Minibinder design against a clostridial nucleotidyl transferase domain

The surface this binder covers runs along a helix of the target, across neighbouring strands and into the surrounding loops, mixing hydrophobic patches with charged side chains. The target is a polymerase nucleotidyl transferase domain-containing protein from Clostridia, possibly just one domain of it, and the binder is a 65-residue miniprotein that meets it with two helices. All structures and binding outcomes here are computational predictions, not measurements.

Target sequence: MAGTTAQERLTSVLRDFKRGVEEIYGHRLKRIVLYGSHARGDAREDSDVDILLILGDPVNSADERAKLSELILELCLEHDVVLSVLPIGESTYATGKQPFLRNVRREGVVVA

Starting binder: MEEVKRFLKREFGKAPGKALREYKRALAENPENPDGNLLDYIEAQKEVARYFKNLWKEAKRLAAQ

Computed backbone of the complex, before any changes:
Amino acid sequence: MAGTTAQERLTSVLRDFKRGVEEIYGHRLKRIVLYGSHARGDAREDSDVDILLILGDPVNSADERAKLSELILELCLEHDVVLSVLPIGESTYATGKQPFLRNVRREGVVVA
Amino acid sequence: MEEVKRFLKREFGKAPGKALREYKRALAENPENPDGNLLDYIEAQKEVARYFKNLWKEAKRLAAQ
Repeated sequence: MAGTTAQERLTSVLRDFKRGVEEIYGHRLKRIVLYGSHARGDAREDSDVDILLILGDPVNSADERAKLSELILELCLEHDVVLSVLPIGESTYATGKQPFLRNVRREGVVVA
Repeated sequence: MEEVKRFLKREFGKAPGKALREYKRALAENPENPDGNLLDYIEAQKEVARYFKNLWKEAKRLAAQ
């Protein structure tokens, strides 16, 4: 089979993302969860890659965005994909009751 | 082409602040709709990333001519 299928592209971007955030965060990295159409199995060729990045508390959205921005764009450009990364604190993920978080916990695929 | 990529990474790093400010404002103004506010924020961030990805693709296309 060709090595450039949509599934192989997903696998490659997730591998590169995992490596990048392990380097950025070290012990603060708690979990990487794929959600959205790729996690549900109904993704199309141009579907975004949706990631919930679970980090040790405290999490400041602006600070995490600054740490992640170059990695995110590099991967978007290298893999020709829109990569959406939402950082969230471990405590908020564990106890959050809003439907978005419940859906991610139920349907998400743990990548690391 | 590396200079273009470096420029895009720098500009991308500057771009998301507006979306974060709008998200914080929406939480204050519409506290009853936390999921909708979050999904709007996520979509805004995707739009920024898509914009820069498309600029890169166009730059590559022009360089190949």

At the outset, the binder's first helix lies along the target helix from Ser61 to Glu74. Its second helix crosses from the target's Phe100 loop, over Leu86 and Val82, to the loops bearing Asp48 and Asp80. Every mutation is in the binder, and each design is built on and compared with the current lead, initially the starting binder.

1. From what the model says, valine in place of Phe12 with alanine in place of Leu20 likely diminishes binding severely. In the first helix, Phe12 rests against the target's Ser69, Ile72 and Leu73, and Leu20 against its Ser61 and Ala62. Shrinking both may remove too much hydrophobic surface at once, but the model cannot place this design reliably, so there are no new contacts to inspect.

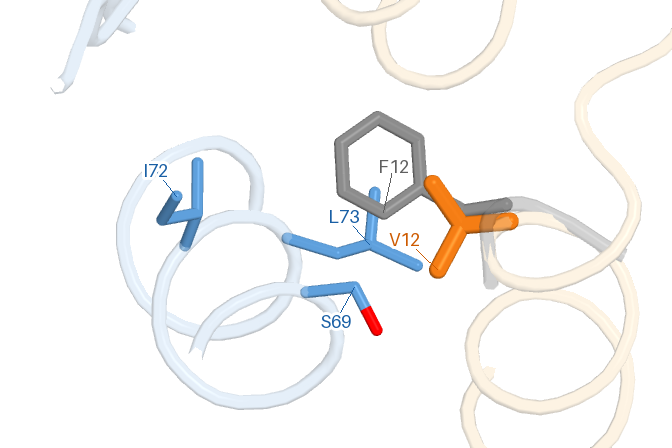
Valine in place of Phe12 near target Ser69, Ile72 and Leu73, with the old side chain gray, the new one orange and target residues blue. Each close-up shows one of several predicted models, with close polar atoms joined by dashes; the discussion ignores those that don't recur across predictions.

2. A quick computational pass on glutamate in place of Pro16 and alanine in place of Pro34 suggests they help binding. Where the first-helix proline simply leans on the target's Arg65, glutamate forms a salt bridge with it and hydrogen-bonds to target Ser69. In the second helix, Pro34 only grazes the target's Gln98, and alanine holds no lasting contact. The charge pairing is an attractive explanation, though removing prolines may also help the helices. This design becomes the current lead.

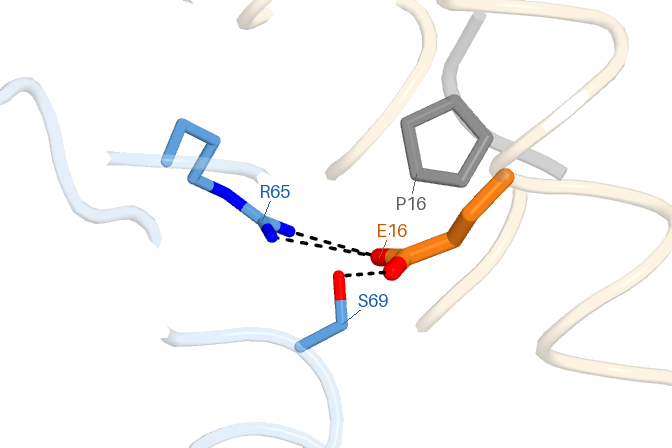
Glutamate in place of Pro16, with target Arg65 and Ser69.

3. Phenylalanine in place of Glu16 and lysine in place of Ile42: no appreciable change in predicted binding. The ring gives up glutamate's polar bonds but lies across the target's Arg65, Ser69 and Ile72, so packing may substitute for charge here. In the second helix, Lys42 loses isoleucine's contact with target Leu86 and only brushes target Tyr35 and Phe100. The lead stands.

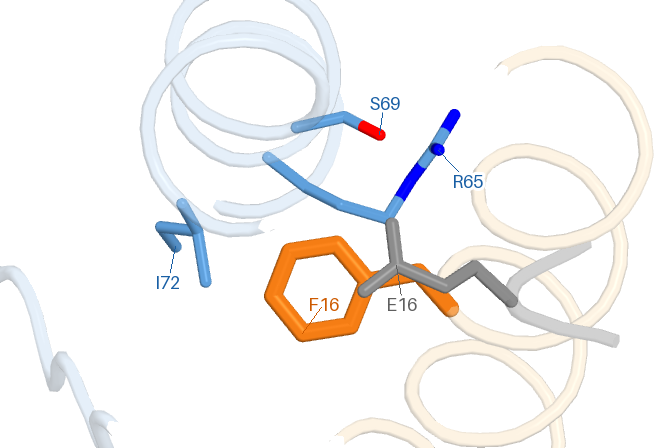
Phenylalanine in place of Glu16, with target Arg65, Ser69 and Ile72.

4. Valine in place of Phe12 with histidine in place of Lys46 probably impairs binding, the model predicts. Valine reaches the target's Leu73 but not its Ser69. Lys46, in the second helix, forms salt bridges to the target's Asp48 and Asp50, whereas the shorter, mostly neutral histidine offers a hydrogen bond to Asp48 instead. That seems a poor exchange beside paired carboxylates. The binder's Glu16 also loses its bridge to target Arg65, and neither mutation is kept.

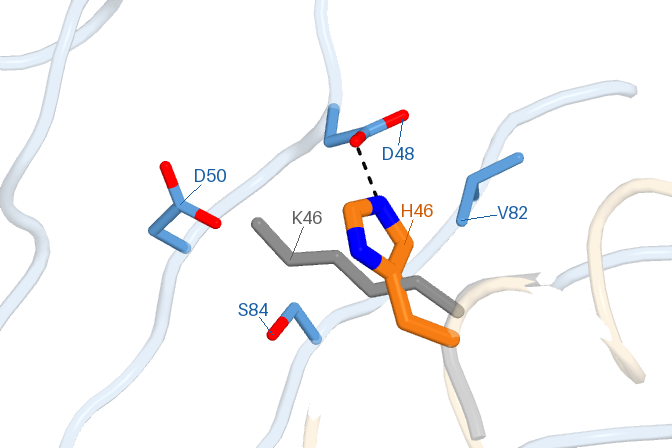
Histidine in place of Lys46, with target Asp48, Asp50, Val82 and Ser84.

5. Predicted binding with threonine in place of Phe12 and isoleucine in place of Leu20 seems level with the current lead, which stays. Threonine, like valine, retains only the target's Leu73, while isoleucine skims target Ala66 much as leucine does. So the ring at position 12 appears dispensable here, and its loss alone is unlikely to explain the valine designs.

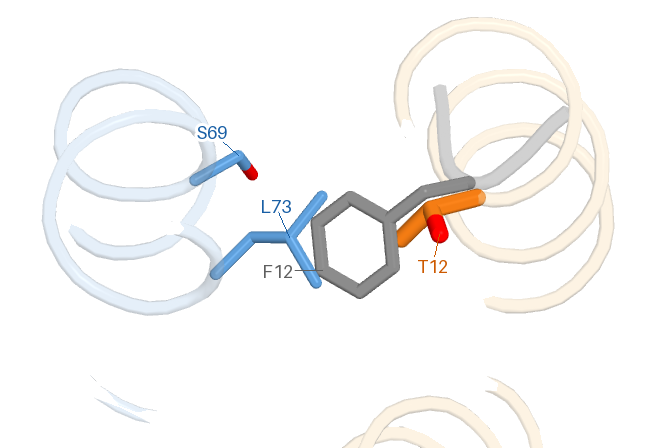
Threonine in place of Phe12, with target Ser69 and Leu73.

6. According to the model, tryptophan in place of each of Phe12, Ala49 and Lys53 likely weakens binding greatly. Trp12 touches only the target's Leu73. In the second helix, Trp49 gains packing against target Ile72 and Val82, but Trp53 replaces lysine's salt bridge to target Asp80 with a hydrogen bond. The binder's Lys5 and Leu39 also lose contacts, perhaps because the bulky rings disturb the overall fit. The design is dropped.

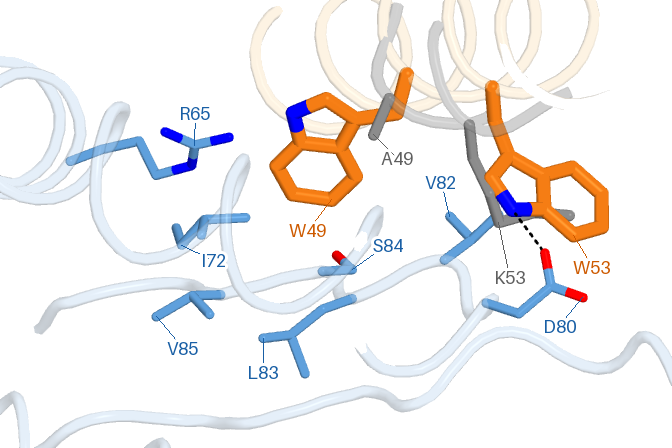
Tryptophan in place of Lys53 and Ala49, with target residues including Ile72, Asp80 and Val82.

7. On a quick pass, phenylalanine in place of both Tyr41 and Ile42, with glutamine in place of Arg50, is predicted to hurt binding badly. All lie in the second helix. Phe41 keeps tyrosine's contacts with target Ala62 and Arg65, and Phe42 spreads beyond target Leu86 to Ser61, Arg65, Val85 and Pro87. Glutamine still touches target Val82 but lacks arginine's salt bridge to target Asp48. The lost charge may contribute, or the ring may crowd its site; either way, extra contacts do not displace the lead.

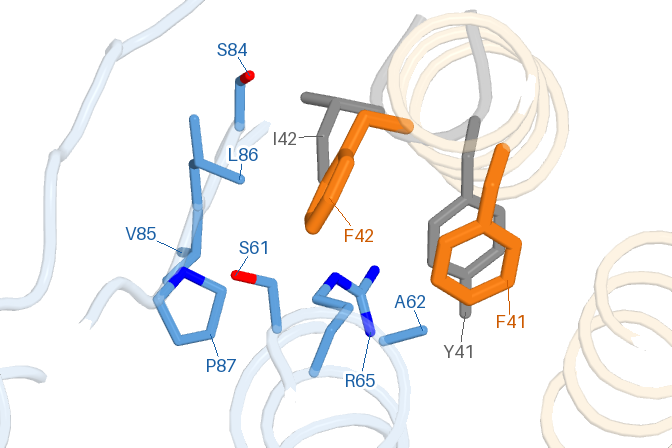
Phenylalanine in place of Ile42 and Tyr41, with target residues including Ala62, Arg65 and Leu86.

8. Glutamate in place of Leu38 and serine in place of Ala49: a much worse binder in the model. Leu38, early in the second helix, sits against the target's Ser61 and Leu86. Glutamate stays beside Leu86 and pairs with target Arg65, while the binder's Glu16 loses its bonds to that arginine and to target Ser69. The new acid may be competing for an existing partner while putting charge against a hydrophobic patch. Position 49 makes only glancing contact before and after, and both mutations are discarded.

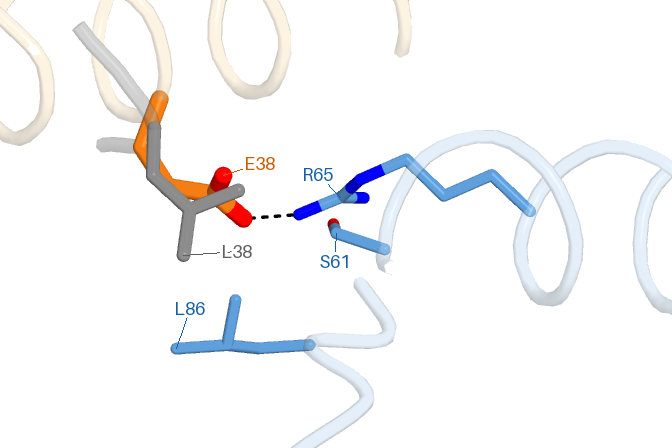
Glutamate in place of Leu38, with target Ser61, Arg65 and Leu86.

9. Alanine in place of both Gly17 and Gly36 probably makes no difference to computed binding. Neither position, one in each helix, touches the target consistently with either residue. Alanine generally stabilises helices better than glycine, but no benefit shows here, and the lead is unchanged.

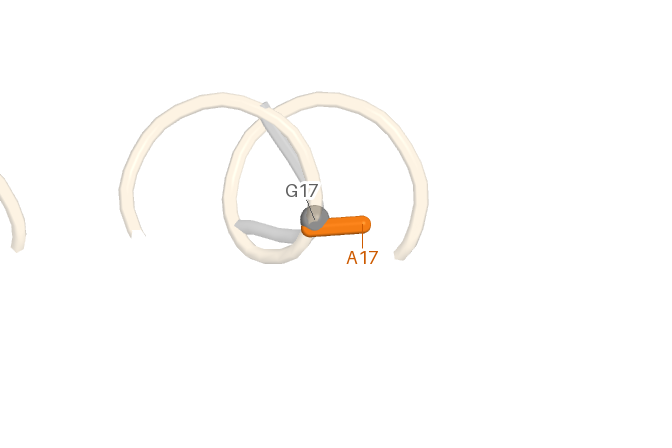
Alanine in place of Gly17, with no target residue near enough to draw.

10. Modelled binding with histidine in place of both Lys46 and Lys53, and phenylalanine in place of Trp56, seems far weaker than for the current lead. The histidines hydrogen-bond to the target's Asp48 and Asp80 respectively, but the lysines' salt bridges are gone. Phe56, late in the second helix, preserves tryptophan's contact with target Leu77. That points toward the lost charges, although the binder's Lys5 and Leu39 lose contacts too. Nothing is carried forward.

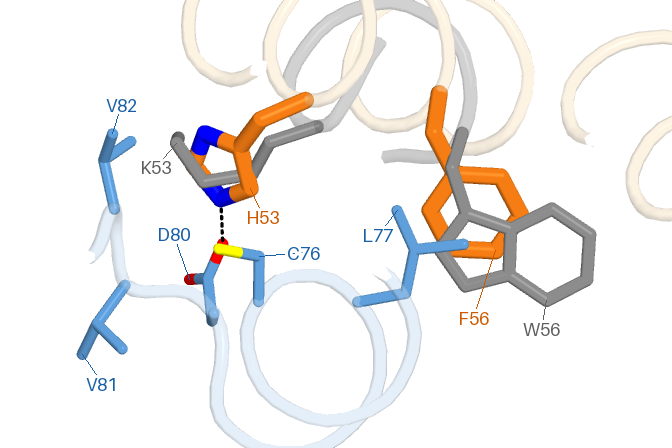
Histidine in place of Lys53 and phenylalanine in place of Trp56, with target residues including Leu77, Asp80 and Val82.

11. The model says that glutamate in place of Leu20, asparagine in place of Asp35 and arginine in place of Lys53 likely enhance binding. Where leucine makes only fleeting contact, Glu20 settles against the target's Ser61 and Ala62, hydrogen-bonding to the serine and the alanine's backbone. Asn35, early in the second helix, trades a hydrogen bond to target Gln98 for one to the backbone of target Phe100. Arg53 gives up contact with target Val81 and Val82, but keeps the salt bridge to target Asp80 and adds a bond to its backbone. Any of these could contribute, and all three mutations enter the new lead.

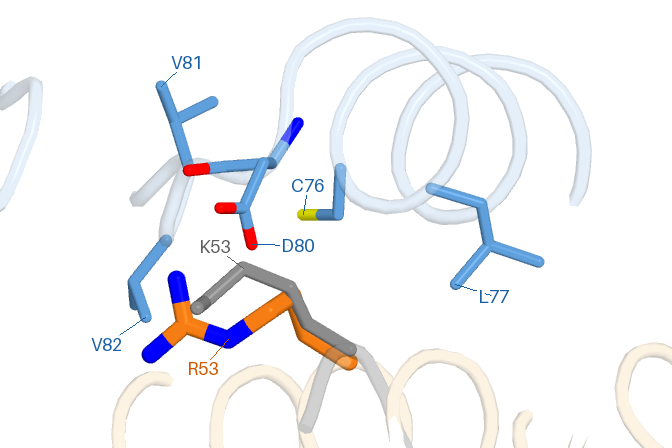
Arginine in place of Lys53, with target residues including Asp80, Val81 and Val82.

12. A quick modelling pass on leucine in place of Glu20, isoleucine in place of Ala49 and tryptophan in place of Arg50 suggests they hurt binding. Leucine keeps contact with target Ala62 but cannot make glutamate's hydrogen bonds. Ile49 fits more closely than alanine against target Cys76 and Val82, while Trp50 stays by that valine and forfeits the bridge to target Asp48. The added packing apparently fails to repay the polar losses, so the lead holds.

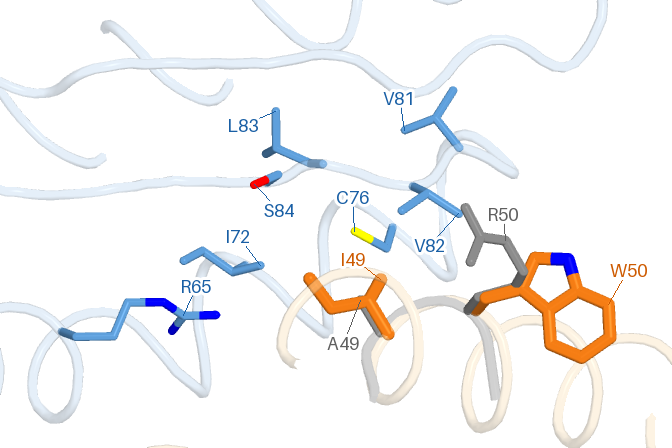
Isoleucine in place of Ala49 and tryptophan in place of Arg50, with target residues including Cys76 and Val82.

13. Leucine in place of Gln45 and tyrosine in place of Phe52: essentially no change in computed binding. Both are in the second helix. Leucine lies against the target's Arg65 as glutamine does, and either ring only skirts target Leu73 and Leu77. Neither site seems particular about these changes in polarity, and the lead remains.

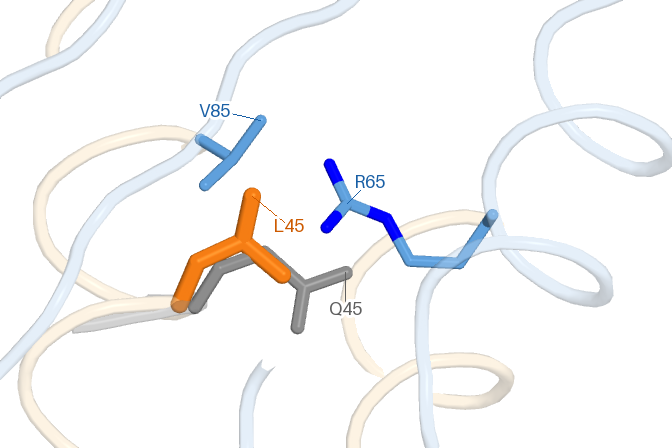
Leucine in place of Gln45, with target Arg65 and Val85.

14. Leucine in place of Lys9, proline in place of Glu20 and tyrosine in place of Arg53 probably impair binding heavily, by the model's estimate. In the first helix, Leu9 still touches the target's Glu70 and Leu73 but cannot form lysine's salt bridge to target Glu74. Pro20 loses glutamate's hydrogen bonds and may strain the helix. Tyr53 hydrogen-bonds to target Asp80, but without arginine's charge. With several plausible causes at once, none can be singled out, and the design is set aside.

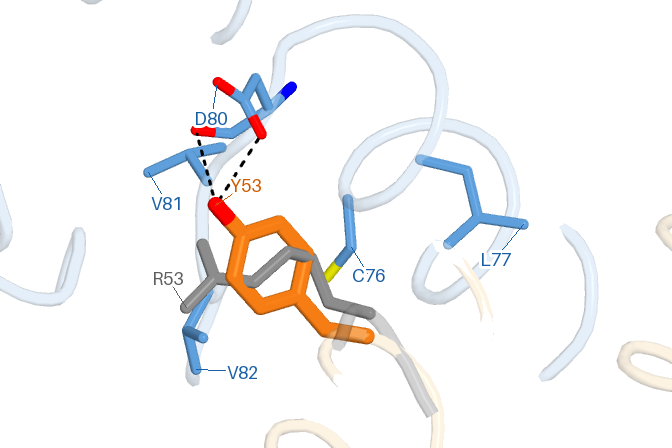
Tyrosine in place of Arg53, with target residues including Asp80, Val81 and Val82.

15. Predicted binding with glutamine in place of Lys5, tyrosine in place of Phe12 and threonine in place of Asn35 seems weaker than for the current lead. Gln5, early in the first helix, keeps contact with target Leu77 but loses the bridge to target Glu74. Tyr12 covers the same target residues as phenylalanine. Thr35 loses the bond to the target's Phe100 backbone and hardly reaches its loop. These losses, and Glu16 releasing target Arg65 and Ser69, may explain the decline. None of the mutations is kept.

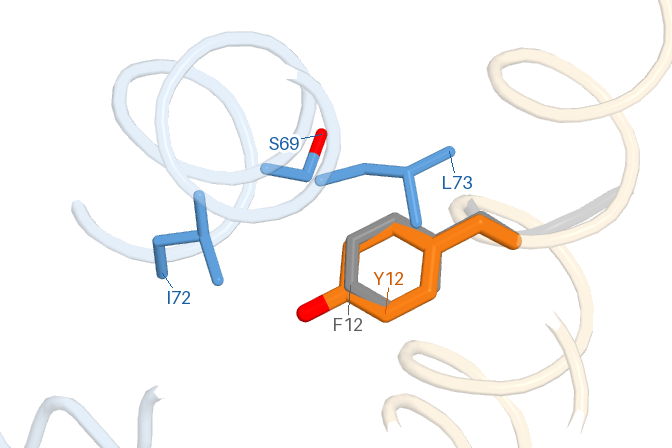
Tyrosine in place of Phe12, with target Ser69, Ile72 and Leu73.

16. From what the model says, aspartate in place of Glu16, serine in place of Glu20 and arginine in place of Lys57 likely have no net effect on binding. The shorter Asp16 still pairs with the target's Arg65 but misses its Ser69, and Ser20 merely touches target Ala62. Arg57, late in the second helix, keeps lysine's bridge to target Asp80 and adds one to target Asp46. New bridges from the binder's Lys9 and Lys24 may also offset the lost hydrogen bonds. The lead stays.

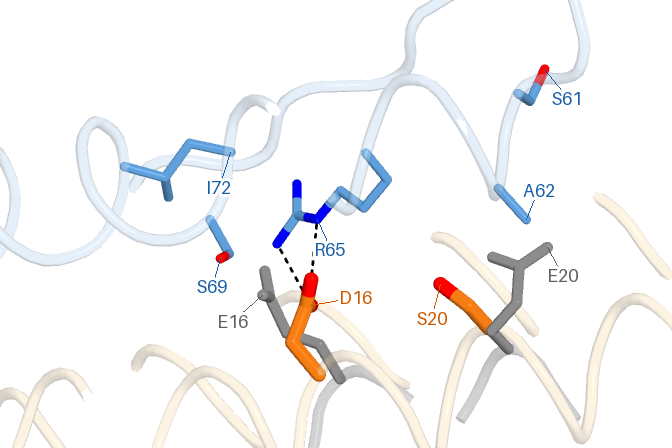
Aspartate in place of Glu16 and serine in place of Glu20, with target residues including Ser61, Ala62, Arg65 and Ser69.

17. A quick prediction for tryptophan in place of Leu8 and asparagine in place of Glu16 suggests they hurt binding. In the first helix, Leu8 just grazes target Leu73; tryptophan reaches target Leu77 and may displace the binder's Lys5, which loses that contact and its bridge to target Glu74. Asn16 scarcely meets target Arg65, supplying neither an acid's charge nor phenylalanine's broad packing. The binder's Glu20 picks up the arginine, but the lead is not overtaken.

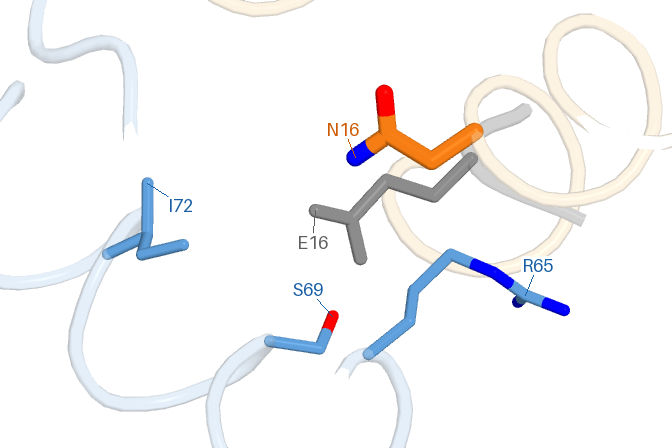
Asparagine in place of Glu16, with target Arg65, Ser69 and Ile72.

18. Phenylalanine in place of Glu20, histidine in place of Arg50 and leucine in place of Trp56: a far worse predicted binder. Phe20 covers the target's Ser61 and Ala62 without hydrogen-bonding to them. His50 keeps target Val82 but loses the bridge to target Asp48, while Leu56 retains target Leu77 and adds Leu73. Once more, packing survives and polar bonds disappear, which plausibly accounts for the drop. The lead is retained.

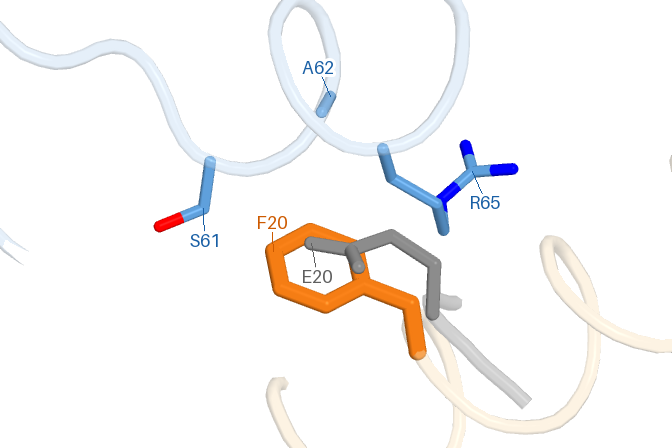
Phenylalanine in place of Glu20, with target Ser61, Ala62 and Arg65.

The best overall is design 11, predicted to bind far better than the starting binder, with a confidently modelled interface. It carries Glu16 and Ala34 from design 2, together with Glu20, Asn35 and Arg53.

Final binder: MEEVKRFLKREFGKAEGKAEREYKRALAENPENANGNLLDYIEAQKEVARYFRNLWKEAKRLAAQ

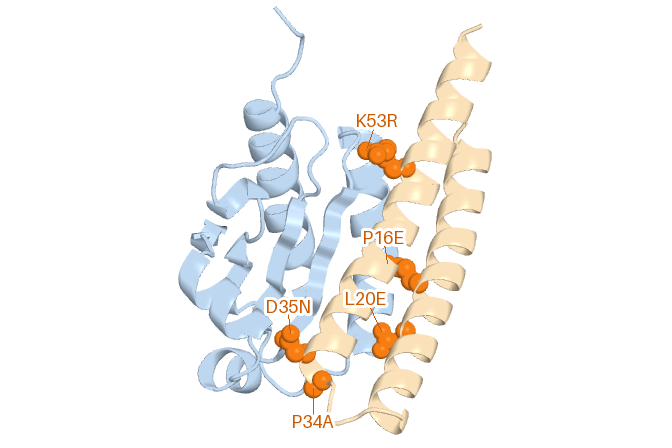
The final complex, with the target pale blue, the binder pale orange and side chains that differ from the start as orange spheres.

Since mutations always come in groups, preferences at single positions are inferences. Most consistently, the predictions favor long, positively charged binder side chains facing the target's acids: Lys46 at Asp48 and Asp50, Arg50 at Asp48, arginine or lysine at 53 and 57 by Asp80, and Lys5 and Lys9 at Glu74. Every design that replaces one of these with an uncharged residue fares worse.

Toward the target's Arg65 and Ser61, the predictions favor glutamate at binder positions 16 and 20, though aspartate or phenylalanine at 16 and serine at 20 appear in designs that hold level. Asn35 suits the backbone of the target's Phe100 loop. Hydrophobic contact comes from the binder's Leu38, Leu39, Tyr41 and Ile42 over target Leu86 and Phe100, Trp56 on target Leu77, and Phe12 on target Leu73, with some latitude at 12 and 42.

The predictions argue against an acid at binder position 38, bulky replacements at 49, and above all trading a salt bridge to the target's acids for an aromatic ring, even one that adds contacts.